The binder, a nanobody, covers a surface made of helices, strands and loops on its target, a 2OG-Fe(II) oxygenase superfamily protein. All structures here are modeled, and every outcome is a computed prediction rather than a measurement.

Target: MVIESFAESILKIKDKLNSKELALLRGSLSMAIQEICPNGVLPKNNEELSLFKDYAYLISRIQNHNKISETGVNYFGRPSFMTDKLLNQLINEAKNEVRPRAIKQIGHYLRLGGTIADRIALSNELNELVTTYTTQSTPTGIASYLFYEKVGDGLAAHVDTTSFSINVNINLWHEAVGNKNSFLYAFDINGEKMRKYYFKPGEIMITYGDSIVHGRSQLSVNESIGILTIGFTPRG

Starting nanobody: QVQLQESGGGLVQAGGSLRLSCAVSGIIFRLFFMYWYRQAPGKQRELVAIISDESYTWYADSAKGRFTISRDNTKNTVYLQMDNLKPEDTAVYYCNAALHGANYWGQGTQVTVSS

A model of the two together, with the target as the first chain:
Amino acid sequence: MVIESFAESILKIKDKLNSKELALLRGSLSMAIQEICPNGVLPKNNEELSLFKDYAYLISRIQNHNKISETGVNYFGRPSFMTDKLLNQLINEAKNEVRPRAIKQIGHYLRLGGTIADRIALSNELNELVTTYTTQSTPTGIASYLFYEKVGDGLAAHVDTTSFSINVNINLWHEAVGNKNSFLYAFDINGEKMRKYYFKPGEIMITYGDSIVHGRSQLSVNESIGILTIGFTPRG
Amino acid sequence: QVQLQESGGGLVQAGGSLRLSCAVSGIIFRLFFMYWYRQAPGKQRELVAIISDESYTWYADSAKGRFTISRDNTKNTVYLQMDNLKPEDTAVYYCNAALHGANYWGQGTQVTVSS
């Protein structure tokens, strides 16, 4: 199947699909892009890169959000409420309470929750930040810690499910002996450019996670990354 | 450890019914889209049905009106009810879960429909 022919077919029928059907379609396209370069491997040649861009473009065209940034990233920075005290509390919760019970996934460890993470997920400060840079939104109450720890850990290019229609990605640490190799990437709204992001501790990225293709490139030896992800949905 | 375990396959006569189950552990099940695929001998794996994290469903044309996908988030289980089975439905049926760049597959369960 040639992706160009498939993309034309999808674009012809997209106006006949409701938002729920479009979400299912984005999920299926996300599955397809994940199979091109699994587990955080990046495109190695022009054919694979072209496929990535075509999928990113198609996915961005079948979304119905009204305030996606041109770069695909609506916010990237460290807001004032992310004090060193709060960051240290989150790091301590992640390492001492959450990680011992986290469950191995493909390319990382993951576990929901933690008292501090859950409080931040429902906080007015985070909701105000999300609203400012996206739209009026409802927190889902979901907070997930992810731990990248082994050589080759990463996350394939994808979009999120509807529980992360708006994705808040908080970096807790990025430790390395030598070069920091792994980066988060996100495609521009038109799928034209894949942008690389290296987080400092406490920096937050906000994206429409169900519409902007993103992933994490593979870790090198002696590299370690901890993050907290929090979901919001647009209020209808 | 993430595990998807299908069950409920077997031999059935044409016109009969089967209910496939896929028990899932090691993920936050309610957040995943769940998929059923099938693969007949010598053919490519094909998508049969989707159920979203919000329980919206989609069916391939070959399955519409005969198959029903459902989920029970309290049991971390997705189901495929297959009615009015035809010999053409003979295949290995695979359960699949997708979330955030991760992709998990079961081992599959054989469905054989005799004429």

Numbering is sequential along each chain, not by an antibody scheme. Every substitution is made in the binder and judged against the working design, the best so far.

## Positions 50 and 57

Binder Ile50 grazes target Leu24 and Ser28, and Thr57 grazes Leu24. What follows from I50F with T57S?

Predicted affinity decreases sharply, and the complex cannot be modeled reliably. The phenyl ring may crowd the target helix, but neither substitution is tested alone.

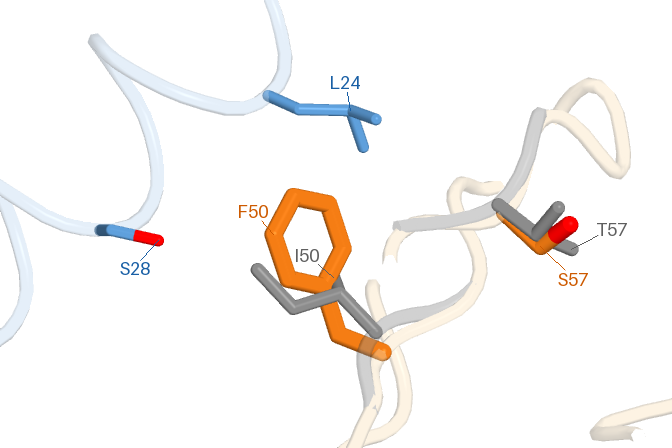
I50F and T57S overlaid on the earlier pose near Leu24 and Ser28, with old side chains gray, new ones orange and target residues blue. Only one of the repeated predictions is pictured each time, with dashes for its possible hydrogen bonds; the text follows the consensus of the predictions, so the two can differ.

## Position 28

Ile28 in CDR1 rests against target Leu110 and Leu112. How does I28D fare?

It scores below the working design. Aspartate still reaches both leucines and hydrogen-bonds to the Leu112 backbone, while binder Leu31 shifts from target Ile142 to Leu112. The bond probably cannot repay the cost of putting a charge on a hydrophobic patch.

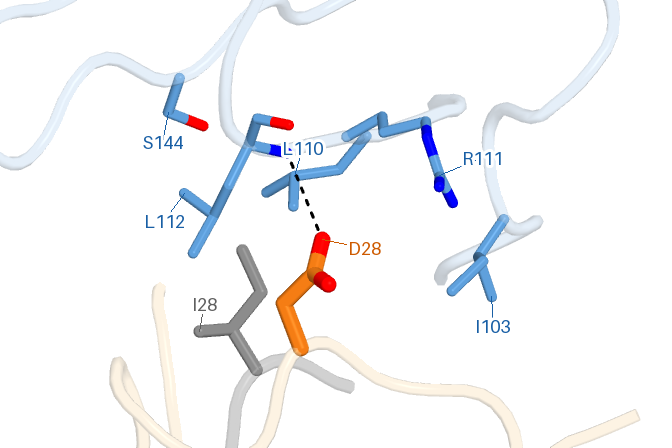
I28D with target Leu110, Arg111 and Leu112.

## Positions 26 and 99

The backbone of Gly26 hydrogen-bonds to target Gln105, and Leu99 in CDR3 brushes target Thr161. What do G26L and L99E do together?

The variant ranks far lower, with no dependable binding geometry. Losing glycine's flexibility or burying a carboxylate could each be responsible.

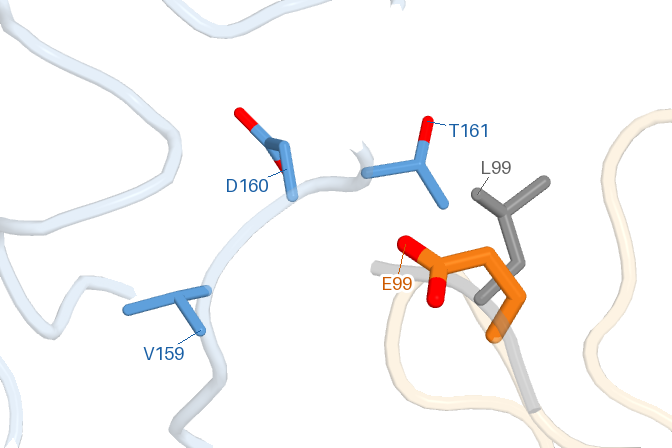
L99E with target Val159, Asp160 and Thr161.

## Positions 56 and 99

Tyr56 in CDR2 lies against target Lys20 and Leu24, while Leu99 only skims Thr161. What is the effect of Y56W with L99F?

The pair is predicted to be helpful and becomes the working design. Trp56 meets target Lys20, Ala23 and Thr162, and Phe99 meets Leu110, Thr161 and Phe164. Binder His100 trades its hydrogen bond to target Asp160 for one to the Thr161 backbone, and binder Gly101 loses its bond to target Gln34. Larger rings plausibly fill the interface better, though neither can be credited individually.

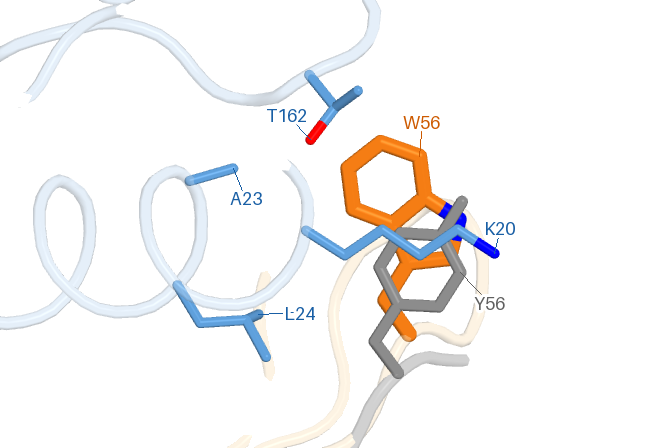
Y56W with target Lys20, Ala23, Leu24 and Thr162.

## Position 32

Phe32 makes slight contact with target Gln105. How does F32Y compare?

It ranks about level and is not kept. Tyrosine hydrogen-bonds to Gln105, but that bond may merely replace those both groups make with water.

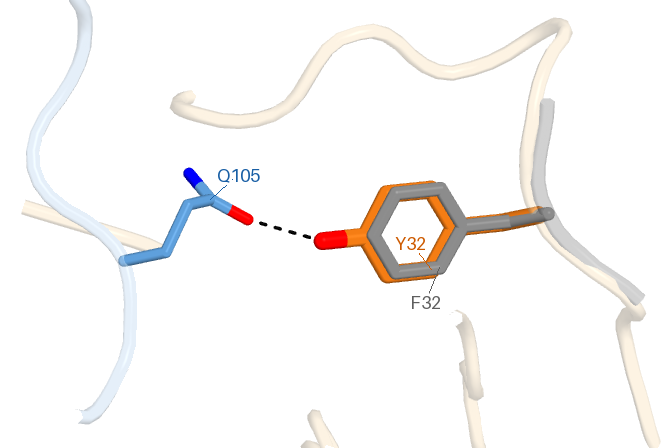
F32Y with target Gln105.

## Position 101

Gly101 now sits loosely by target Gln34, Leu155, Ala156 and His158. What happens with G101K?

The substitution is predicted to be very harmful, and the binder's placement becomes uncertain. Lysine may not fit here, or CDR3 may need a backbone shape that favors glycine.

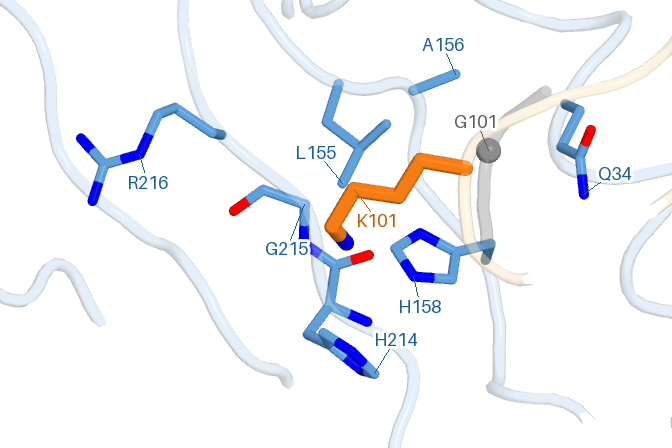
G101K overlaid on the earlier pose near target Gln34, Leu155, Ala156 and His158.

## Positions 50 and 99

Ile50 contacts target Leu24, and Phe99 contacts Leu110, Thr161 and Phe164. Where do I50L and F99H leave the design?

Predicted affinity hardly moves, so the working design stands. Leu50 keeps the Leu24 contact, whereas His99 only grazes Leu110 and Thr161. New hydrogen bonds, from binder Tyr35 to target Ser28 and binder Ser52 to target Thr162, may offset the looser fit.

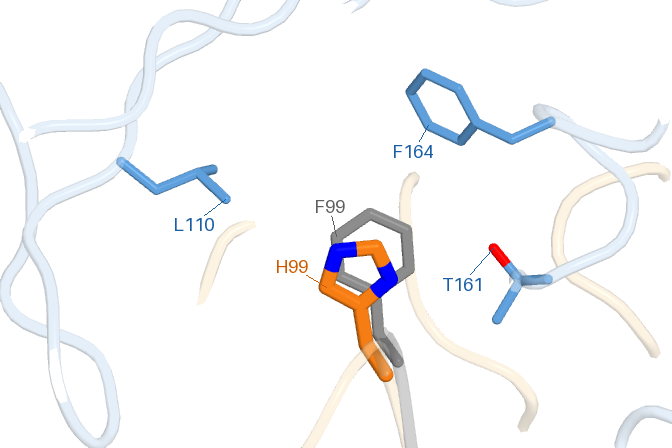
F99H with target Leu110, Thr161 and Phe164.

## Position 54

Glu54 leans on target Thr162. What does E54L change?

Predicted affinity increases, and the substitution is carried forward. Leucine covers target Thr162 and Ser163, probably at a lower cost in shed water than glutamate. Binder Arg30 reaches target Leu112, although Phe99 loses target Phe164. The Tyr35 and Ser52 hydrogen bonds appear again, but having brought no net gain before, they are unlikely to be the whole explanation.

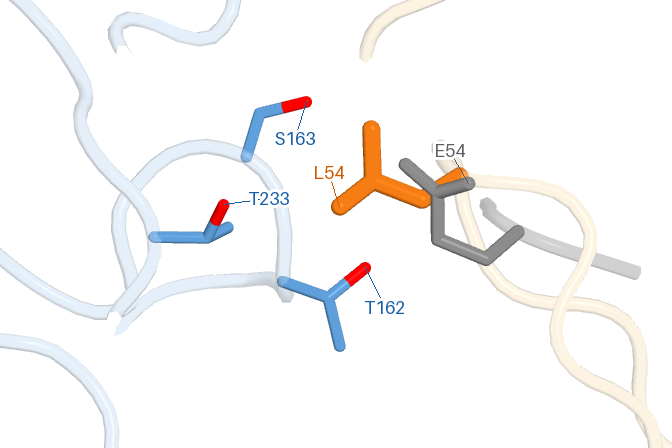
E54L with target Thr162, Ser163 and Thr233.

## Positions 35 and 53

Tyr35 hydrogen-bonds to target Ser28 and rests on Met31. Asp53 bonds to target Thr161, Thr162 and Ser163, including the backbone of the latter two. How does Y35E with D53G rank?

It ranks much lower. Glu35 keeps the Ser28 bond but loses Met31, and Gly53 merely brushes Thr162. Either loss could contribute.

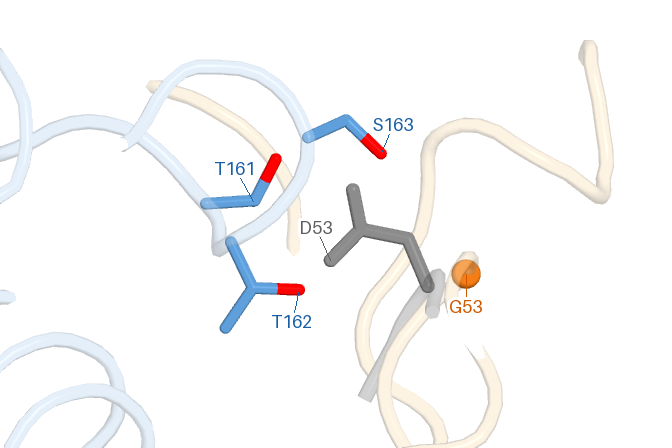
D53G with target Thr161, Thr162 and Ser163.

## Position 53

With Asp53 still nestled against the target's Thr161–Ser163 loop, what does D53T do alone?

This variant scores far below the working design. Threonine bonds to Thr162 and Ser163 but gives up Thr161, the backbone bonds and the close fit. Binder Arg30 and Tyr35 also lose contacts. A carboxylate, able to accept bonds from hydroxyls and backbone amides at once, seems especially suited to this loop.

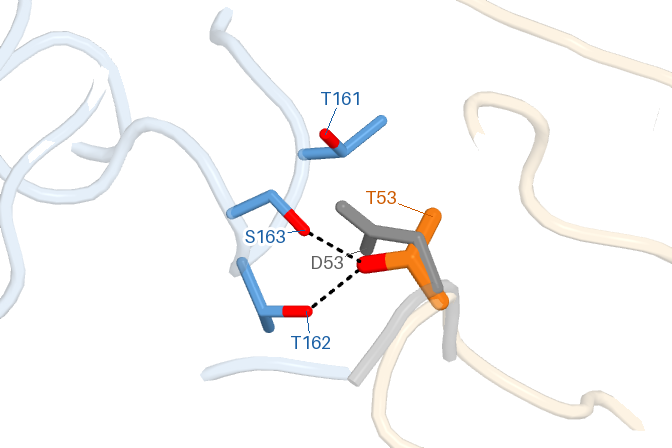
D53T with target Thr161, Thr162 and Ser163.

## Positions 56 and 100

Trp56 touches target Lys20, Ala23 and Thr162. His100 lies among target Leu155, His158, Asp160 and Phe164, bonded to the Thr161 backbone. What comes of W56Y with H100N?

The pair is predicted to be harmless but is not adopted. Tyr56 retains tryptophan's partners and adds Leu24, while Asn100 makes only glancing contacts. The effects could cancel, or both could be small.

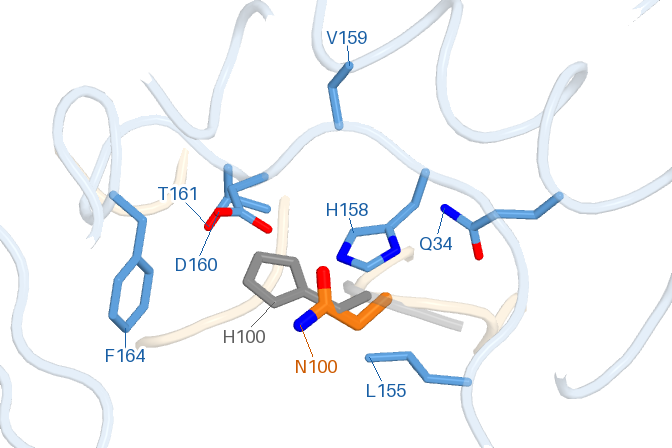
H100N with target Leu155, His158, Asp160, Thr161 and Phe164.

## Position 100

His100 still sits against the target loop around His158. What does H100N do by itself?

It scores about the same and is set aside. Asparagine keeps close contact only with His158, suggesting that histidine's wider contacts add little net benefit.

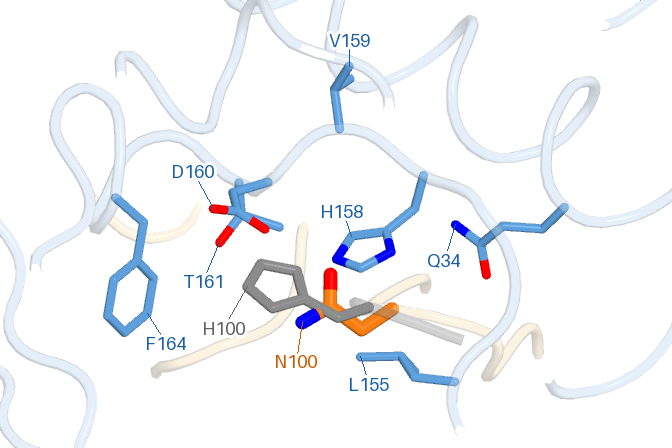
H100N alone with target His158, Asp160 and Phe164.

## Position 56

Trp56 remains against target Lys20, Ala23 and Thr162. What about W56Y by itself?

Predicted affinity is essentially unchanged, and tryptophan stays. Tyrosine covers the same residues plus Leu24, so either ring appears adequate in this background.

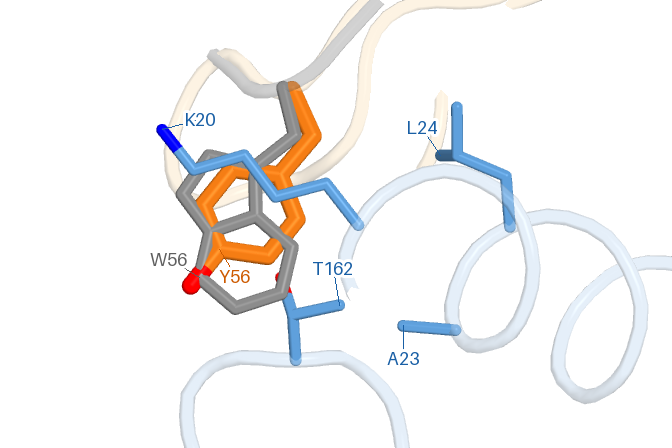
W56Y with target Lys20, Ala23, Leu24 and Thr162.

## Positions 98 and 103

Ala98 rests on target Met31, and Asn103 skims Met31 and Glu35. What results from A98G with N103G?

The variant ranks alongside the working design, which is retained. Both glycines touch Met31 only lightly, and hydrogen bonds rearrange elsewhere. Neither original side chain seems essential.

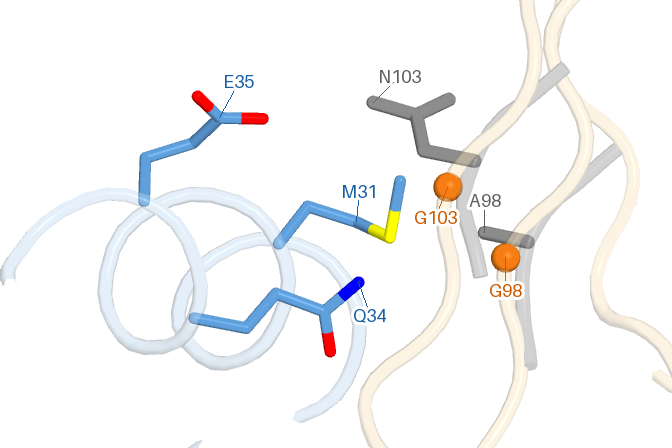
A98G and N103G with target Met31, Gln34 and Glu35.

## Positions 32 and 99

Phe32 grazes target Gln105, and Phe99 now lies mainly against Thr161. How do F32Y and F99L fare together?

They are predicted to be harmless and are not kept. Tyr32 again bonds to Gln105, Leu99 loosens on Thr161, and binder His100 loses its bond to that residue's backbone. Since each ring can be reverted with little effect in these later variants, the source of the earlier Y56W and L99F gain stays unresolved.

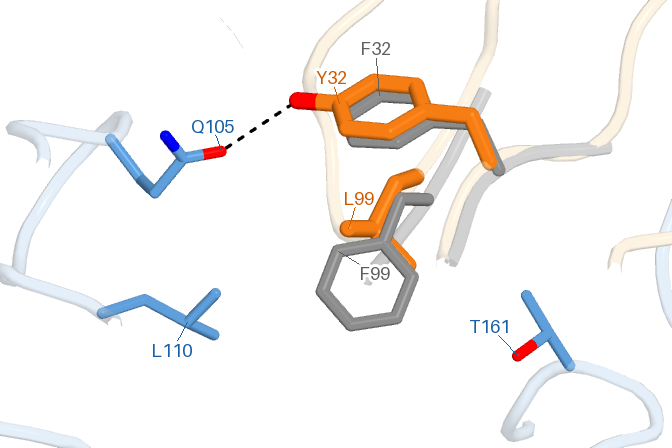
F99L and F32Y with target Gln105, Leu110 and Thr161.

## What the target favors

The best design carries E54L, Y56W and L99F. It ranks far higher than the start, and its interface is modeled with confidence.

Final nanobody: QVQLQESGGGLVQAGGSLRLSCAVSGIIFRLFFMYWYRQAPGKQRELVAIISDLSWTWYADSAKGRFTISRDNTKNTVYLQMDNLKPEDTAVYYCNAAFHGANYWGQGTQVTVSS

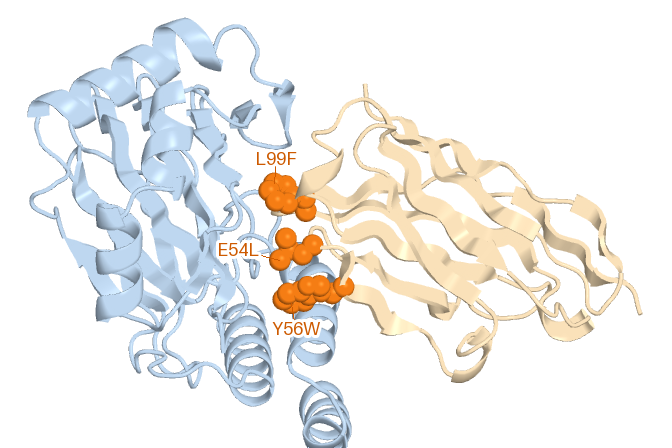
The final complex, with the target pale blue, the binder pale orange and side chains that differ from the start as orange spheres.

The predictions favor aspartate at binder position 53, bonded into the target's Thr161–Ser163 loop, with leucine rather than glutamate beside it at 54. They favor a hydrophobic side chain at 28 against target Leu110 and Leu112, and glycine over lysine at 101. Binder Leu31, Phe33 and Tyr35 also line the modeled interface, though none is varied alone.

There is more latitude elsewhere: tryptophan or tyrosine at 56, histidine or asparagine at 100, either phenylalanine or tyrosine at 32 and, in the combinations tried, phenylalanine, histidine or leucine at 99.

The predictions argue against aspartate at 28, threonine at 53 and lysine at 101, and against the pairs I50F with T57S, G26L with L99E, and Y35E with D53G. An added hydrogen bond alone is no assurance of higher predicted affinity.